# Editing a nanobody against a PIN family toxin

The starting design is a nanobody (VHH) with no reliably predicted position on its target, a PIN family toxin from a toxin-antitoxin system of Candidatus Aeolococcaceae. All structures, and the effects of all edits, are inferred by computation rather than measured.

Target sequence: MVLDTNVLVSALHFGGRPRRVFESVLRGGHRLVIGPAILSELEAVLVETFAWDAARAIAVRGELEALADHVAPREVPDVCRDPDDNQVLAIAVVGRADVIVTGDVDLLALGIFEGVAIMTVAKFDDVRPRE

Starting nanobody: QVQLVESGGGSVQAGGSLRLSCAASGQTSKIAEFGWFRQAPGKEREGVAALTRSDGSTYYADSVKGRFTVSLDNAKNTVYLQMNSLKPEDTALYYCAAAHVGGYNPLDPNGYWYWGQGTQVTVSA

This is the structural model for those sequences.
């Protein structure tokens, strides 16, 4: 799965359903796919928008790099107007993710991109198997 | 970054109506949730209404269900709160809020990233 930058920020800083989804990754319930574009944006948002200490943001980045499957796409699709959204699509396709979890209405409007489902945190949390 | 500006507050007699507006600017395409909150003197800020942009789902506090309606005009990046059958208990400072990702509870203020400065609503008996 790919969690976009804003979902990761919400999981790490705010909590709620994004945090529950992220915790399932930590328990080995899901394979996380990540790339440099998401990691760099995440670090910047935590520090610049939410006033995280730089050392804390770097440590969290390092933990994600150790936890996730890393991909560095060479080519980026030109599907969305926002280049950052196209980076998320490229990471998902190159990393062979099954799903992108996002709140971005431009990404959600695609529905499915090259076999990758695109859904909200709430939808993902509702459709996942229950024990 | 997102900026939110509320308008449409004022004074009204009990049983009257008001429509609040919240104009969003900045990274508005990235907004996933809008919320309306209120704070009466001496009380904590409470959730009133919320709208999830992706599917249009709406949420209301029990105290306002059937009287208030939240809506969104995507072309204007403006969220509205239509307030009917107003009561003196609705007197409060009303805030617009927005988030890039939906929280656990759409009426929980702790899930919102950006806030307006508020618009006053006063309902006379």
């Amino acid at each position: 799965m790919v969690l976009d930058t804003n979902v990761l920020v919400s999981a790490l800083h705010f909590g709620g359903r994004p945090r529950r989804v992220f915790e399932s990754v930590l328990r080995g319930g899901h394979r996380l796919v990540i790339g440099p574009a998401i990691l760099s944006e995440l670090e910047a948002v935590l520090v610049e928008t939410f006033a995280w200490d730089a050392a804390r943001a770097i440590a969290v980045r390092g933990e994600l790099e150790a936890l996730a499957d890393h991909v560095a796409p060479r080519e980026v699709p030109d599907v969305c107007r926002d280049p950052d959204d196209n980076q998320v699509l490229a990471i998902a396709v190159v990393g062979r993710a099954d799903v992108i979890v996002t709140g971005d209405v431009d990404l959600l409007a695609l529905g499915i991109f090259e076999g990758v489902a695109i859904m909200t945190v709430a939808k993902f949390d509702d459709v996942r198997p229950r024990e | 970054q997102v900026q939110l500006v509320e308008s449409g507050g004022g004074s009204v007699q009990a049983g009257g109506s008001l429509r609040l507006s919240c104009a969003a600017s900045g990274q508005t395409s990235k907004i996933a949730e809008f919320g309306w909150f209120r704070q009466a003197p001496g009380k904590e800020r409470e959730g009133v209404a919320a709208l999830t942009r992706s599917d249009g789902s709406t949420y209301y506090a029990d105290s306002v269900k059937g009287r208030f309606t939240v809506s969104l005009d995507n072309a204007k990046n403006t969220v509205y709160l239509q307030m009917n059958s107003l009561k003196p208990e609705d007197t409060a400072l009303y805030y617009c809020a927005a988030a890039h990702v939906g929280g656990y509870n759409p009426l929980d203020p702790n899930g919102y990233w950006y806030w307006g400065q508020g618009t006053q609503v006063t309902v006379s008996a």

Numbering runs sequentially along each chain, not by an antibody scheme. Residues are the nanobody's unless marked as the target's, and CDR1 to CDR3 are its binding loops. Each design is built from and compared with the best so far, called the working design.

## 1. Arg53, Val101 and Trp113

Problem: What follows from tryptophan in place of Arg53, serine in place of Val101 and phenylalanine in place of Trp113?

Solution: The combination is predicted to be damaging. Neither version settles convincingly on the target, so contacts cannot explain why.

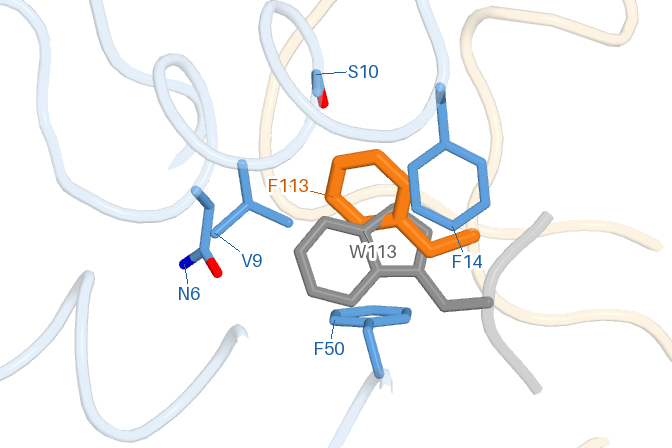
Phenylalanine (orange, new) in place of Trp113 (gray, old), with target Asn6, Phe14 and Phe50 (blue). Here and below, any dashes link polar atoms that lie close in one sampled model; the text goes by what most predictions agree on, which may be fewer bonds.

## 2. Ala32, Ala99 and Trp113

Problem: How about serine in place of Ala32, glycine in place of Ala99 and tyrosine in place of Trp113?

Solution: These edits are also predicted to be damaging. CDR1 gains a hydroxyl and CDR3 loses bulk, but the placement stays uncertain.

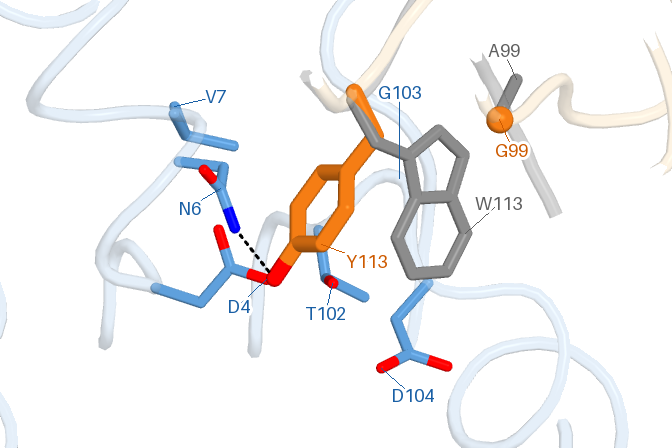
Tyr113 and Gly99 overlaid on Trp113 and Ala99, with target Asn6, Val7 and Asp104.

## 3. Ser29, Gly103 and Tyr104

Problem: What comes of alanine in place of Ser29 and lysine in place of both Gly103 and Tyr104?

Solution: The predicted effect is damaging. CDR3 gains two positive charges without finding a dependable site.

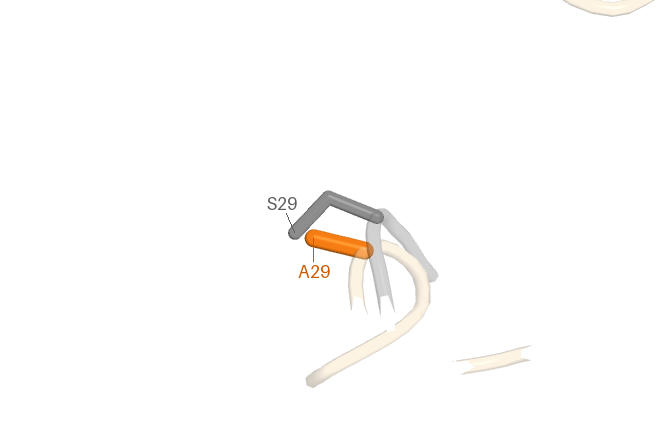
Alanine in place of Ser29, superimposed, with no target residue nearby.

## 4. Ile31, Val101 and Gly111

Problem: How does the nanobody fare with phenylalanine in place of Ile31, serine in place of Val101 and tyrosine in place of Gly111?

Solution: This set is predicted to be damaging. Aromatic rings often anchor interfaces, but no clear binding mode emerges here.

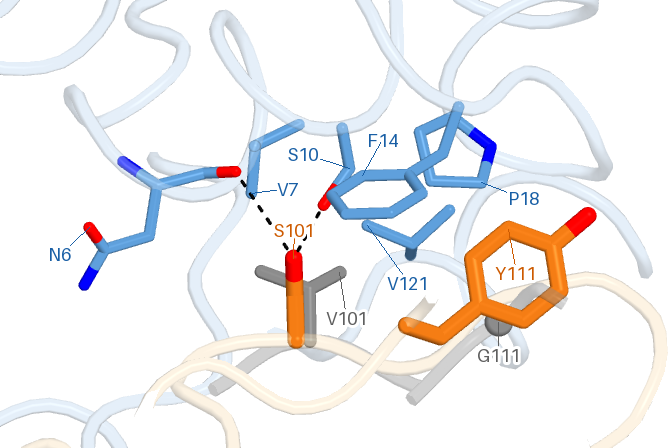
Serine in place of Val101 and tyrosine in place of Gly111, with target Val7, Ser10 and Phe14.

## 5. Lys30, Gly103 and Tyr104

Problem: What about glutamine in place of Lys30, glutamate in place of Gly103 and leucine in place of Tyr104?

Solution: Together they are predicted to be damaging. The loops become more negative, though without a trustworthy placement, charge cannot be blamed.

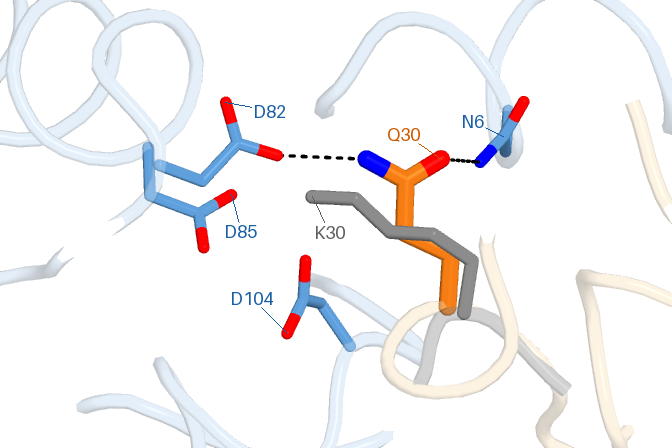
Glutamine in place of Lys30, with target Asp82, Asp85 and Asp104.

## 6. Ile31, Val101 and Tyr104

Problem: What happens with threonine in place of Ile31, arginine in place of Val101 and valine in place of Tyr104?

Solution: Again the edits are predicted to be damaging, and the complex is too uncertain to suggest a cause.

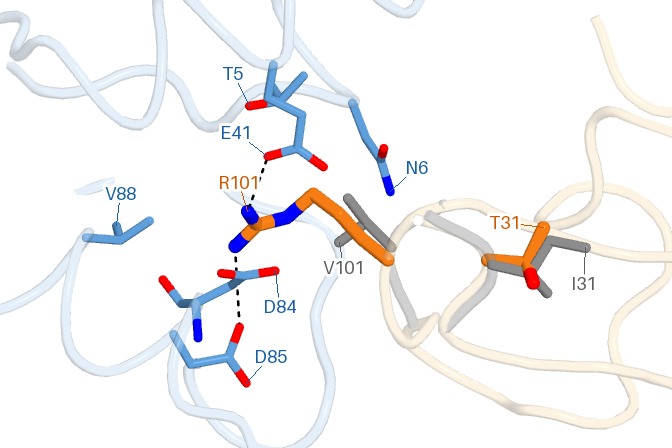
Arg101 and Thr31 overlaid on Val101 and Ile31, with target Asn6, Glu41 and Asp85.

## 7. Tyr104, Asn110 and Tyr112

Problem: How does CDR3 take isoleucine in place of Tyr104, arginine in place of Asn110 and aspartate in place of Tyr112?

Solution: The trio is predicted to be damaging, with the placement still unresolved. The starting nanobody remains the working design.

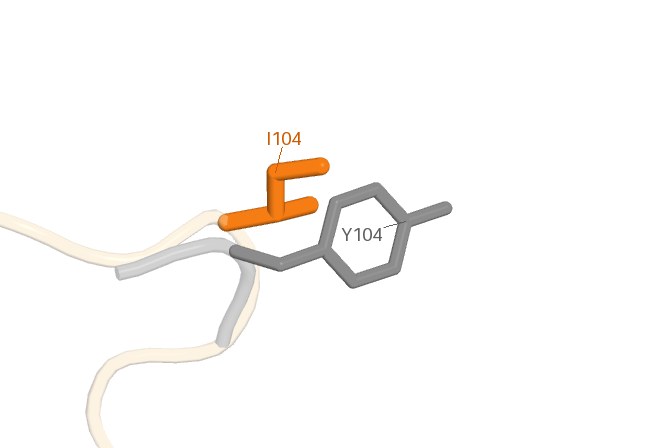
Isoleucine in place of Tyr104, superimposed, with no target residue nearby.

## 8. Tyr104

Problem: What does phenylalanine in place of Tyr104 do?

Solution: It is predicted to be strongly advantageous and enters the working design. With one hydroxyl gone, the nanobody adopts a defined position. His100, Val101 and Trp113 gather around target Asn6, while the Gly103 backbone hydrogen-bonds to that of target Arg17. Phe104 itself has no consistent partner, so its contacts do not explain the gain.

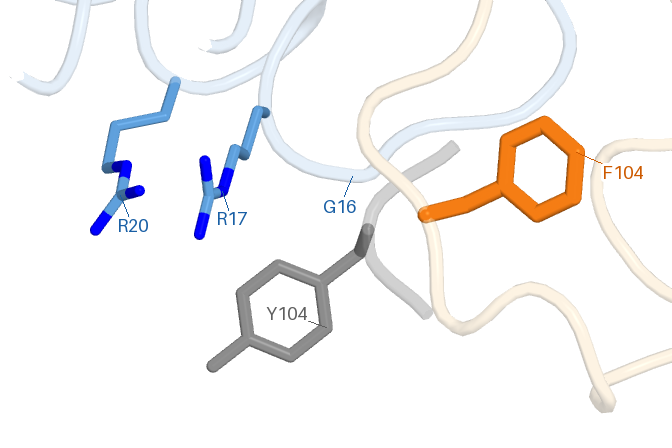
Phenylalanine in place of Tyr104, with target Gly16, Arg17 and Arg20.

## 9. Ile31, Phe34 and Gly103

Problem: What results from leucine in place of Ile31, methionine in place of Phe34 and serine in place of Gly103?

Solution: The result is predicted to be damaging. The backbone hydrogen bond to target Arg17 fades to a glancing contact. That loss may outweigh new packing of Phe104 against target Gly16 and Arg20. Leu31 only grazes target Val105, and Met34 makes no lasting contact, though it could act indirectly.

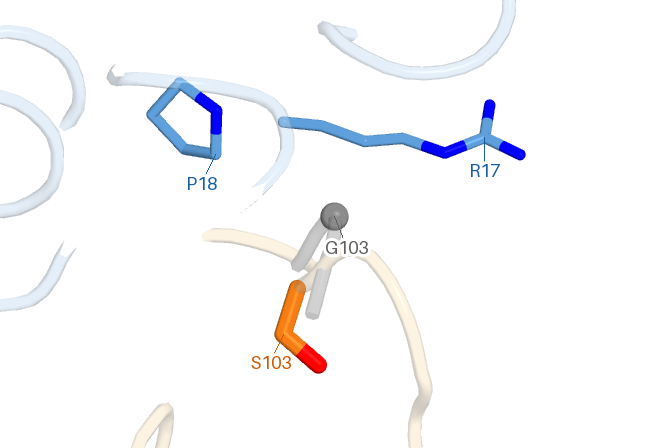
Serine in place of Gly103, with target Arg17 and Pro18.

## 10. Gly103

Problem: What does serine in place of Gly103 do alone?

Solution: It is predicted to be severely damaging. Glycine bonds to the backbone of target Arg17, whereas serine leaves the nanobody without a reliable position. In this sequence, the loop may need glycine's backbone freedom.

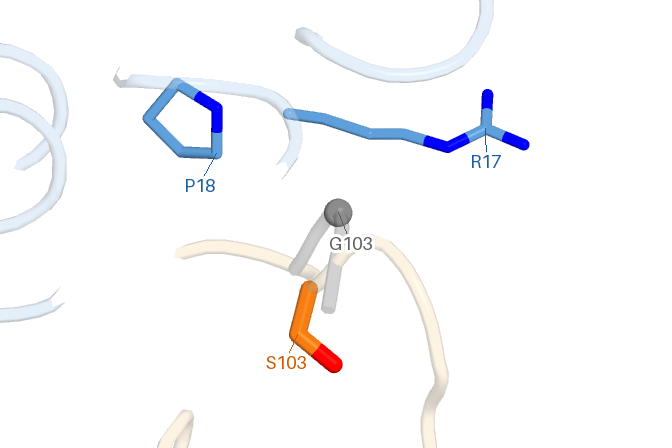
Serine in place of Gly103, beside target Arg17 and Pro18.

## 11. Ile31

Problem: And leucine in place of Ile31 alone?

Solution: This edit is predicted to be tolerated, changing little, and is not kept. Neither of these similar hydrophobic side chains holds a contact with the target.

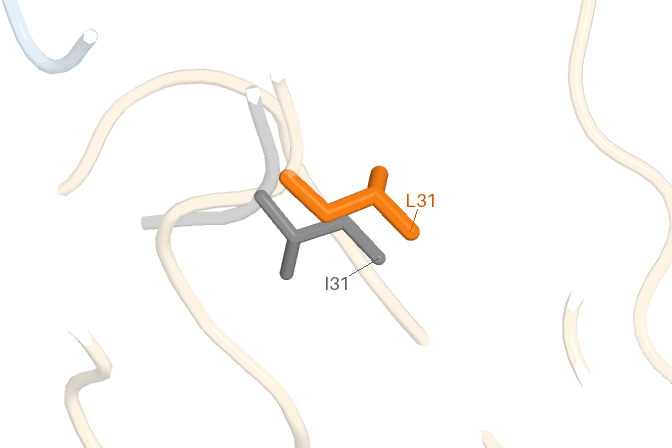
Leucine in place of Ile31, with no target residue nearby.

## 12. His100, Val101 and Trp113

Problem: What follows from serine in place of His100, histidine in place of Val101 and methionine in place of Trp113?

Solution: The set is predicted to be severely damaging. In the working design all three pack against target Asn6, and Val101 also meets target Val7 and Ser10. Trp113 covers target Val9, Phe14 and Phe50 and hydrogen-bonds to target Ser10. The placement now becomes uncertain, perhaps for want of that broad ring, but no edit is isolated.

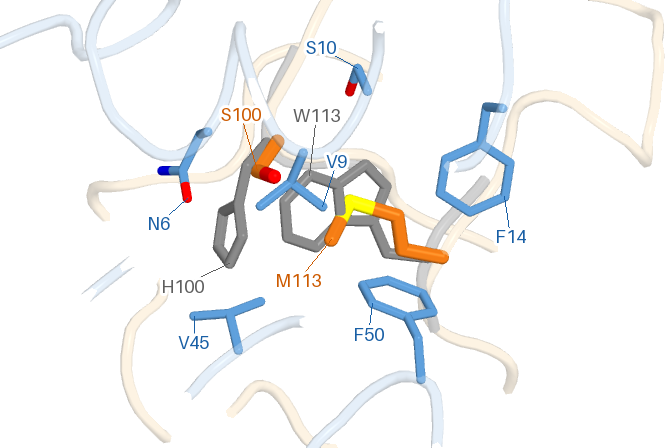
Met113 and Ser100 overlaid on Trp113 and His100, with target Asn6, Phe14 and Phe50.

## 13. Gly111

Problem: How does asparagine in place of Gly111 fare?

Solution: Its predicted effect is strongly damaging. Glycine merely brushes target Phe14, yet asparagine unsettles the whole complex. A side chain here may crowd the target or distort CDR3.

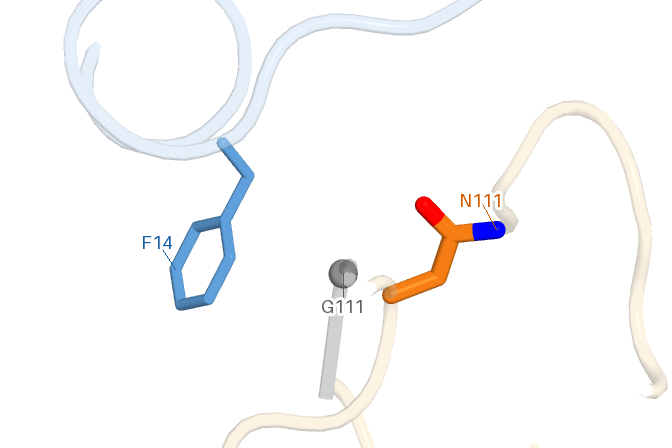
Asparagine in place of Gly111, with target Phe14.

## 14. Ser29

Problem: What about glycine in place of Ser29?

Solution: It is predicted to be tolerated, with no real gain, so serine stays. Faint contacts with target Asp104, Val105 and Asp106 shrink to Val105 alone, while the nanobody's Lys30 gains packing against target Asp82. The serine side chain seems to contribute little.

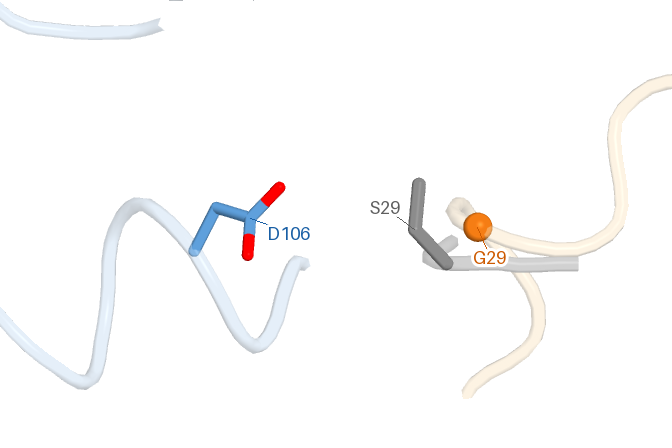
Glycine in place of Ser29, with target Asp106.

## 15. His100, Val101 and Trp113

Problem: What happens with arginine in place of His100, isoleucine in place of Val101 and phenylalanine in place of Trp113?

Solution: These edits are predicted to be severely damaging, although two are conservative. Packing around target Asn6 gives way to an uncertain placement, suggesting that this patch demands shape as well as hydrophobicity.

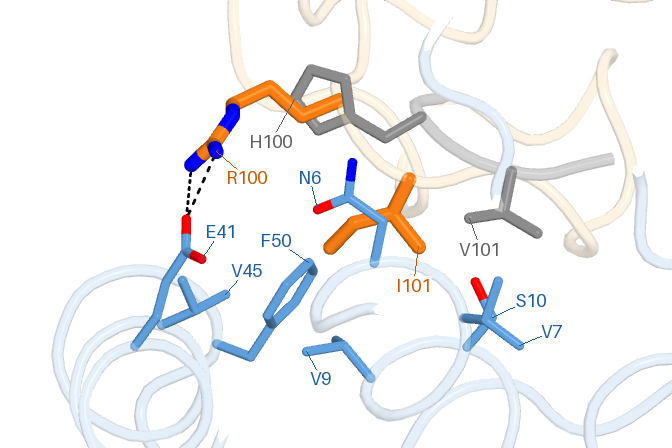
Isoleucine in place of Val101 and arginine in place of His100, with target Asn6, Val7 and Ser10.

## 16. Ile31, Gly103 and Asp108

Problem: What comes of leucine in place of Ile31, serine in place of Gly103 and asparagine in place of Asp108?

Solution: The combination is predicted to be strongly advantageous, and all three join the working design. Ser103 keeps the backbone hydrogen bond to target Arg17, and Phe104 now rests against target Phe14, Gly15 and Gly16. Positions 31 and 108 lack stable target contacts before and after.

Removing the charge at 108 may help CDR3 accommodate a serine that is damaging alone. Asn108 is never tried separately, however, so the credit belongs to the combination.

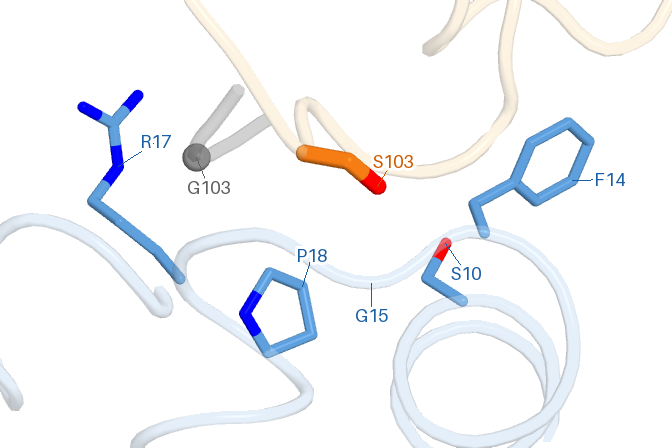
Serine in place of Gly103, with target Phe14, Gly15 and Arg17.

## 17. Lys30, Phe104 and Tyr112

Problem: How about asparagine in place of Lys30, glutamine in place of Phe104 and valine in place of Tyr112?

Solution: The edits are predicted to be tolerated, with little net change, and are not kept. Position 30 trades salt bridges with target Asp82, Asp85 and Asp104 for packing against target Leu67. Position 104 moves to target Trp52, and position 112 loses its light touch on target Phe14. Because the nanobody sits differently, this does not show that the old contacts are dispensable in the old arrangement.

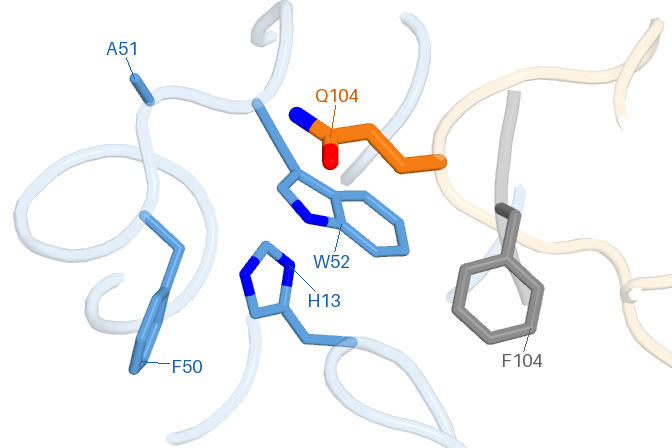
Glutamine in place of Phe104, superimposed, with target His13, Phe50 and Trp52.

## 18. Asn110

Problem: What does glutamate in place of Asn110 do?

Solution: It is predicted to be severely damaging. Asparagine only skims target Phe14, yet glutamate leaves no dependable placement. A negative charge may be unwelcome beside that hydrophobic ring, or may disturb the loop.

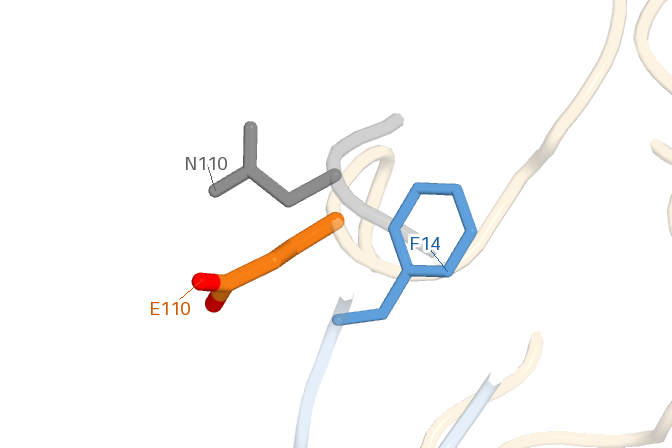
Glutamate in place of Asn110, with target Phe14.

## What this target wants

The best overall is design 16, carrying Leu31, Ser103, Phe104 and Asn108. These edits are predicted to be strongly advantageous over the start, though confidence in the interface is only moderate.

Final nanobody: QVQLVESGGGSVQAGGSLRLSCAASGQTSKLAEFGWFRQAPGKEREGVAALTRSDGSTYYADSVKGRFTVSLDNAKNTVYLQMNSLKPEDTALYYCAAAHVGSFNPLNPNGYWYWGQGTQVTVSA

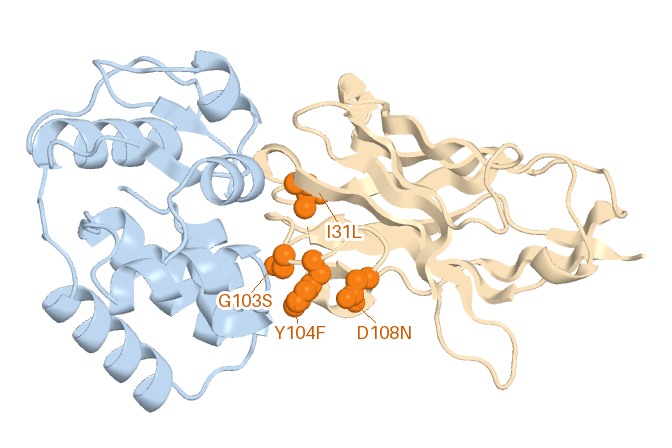
The final complex, with the target pale blue, the nanobody pale orange and the edited side chains as orange spheres.

The predictions favor an interface led by CDR3. His100 and a compact Val101 fit the target helix around Asn6, and a broad Trp113 spans target Val9, Phe14 and Phe50. Position 103 offers its backbone to target Arg17, while a nonpolar ring at 104 lies along target Phe14 to Gly16. Outside CDR3, positive Lys30 pairs with target Asp82, Asp85 and Asp104, small Ala32 meets target Gly103, and Arg53 leans on target Val105.

The predictions disfavor replacing His100, Val101 and Trp113 together, as well as asparagine at 111 and glutamate at 110. Among the combinations tried, they favor serine at 103 only alongside both Leu31 and Asn108, so an edit is best judged in the sequence that will carry it.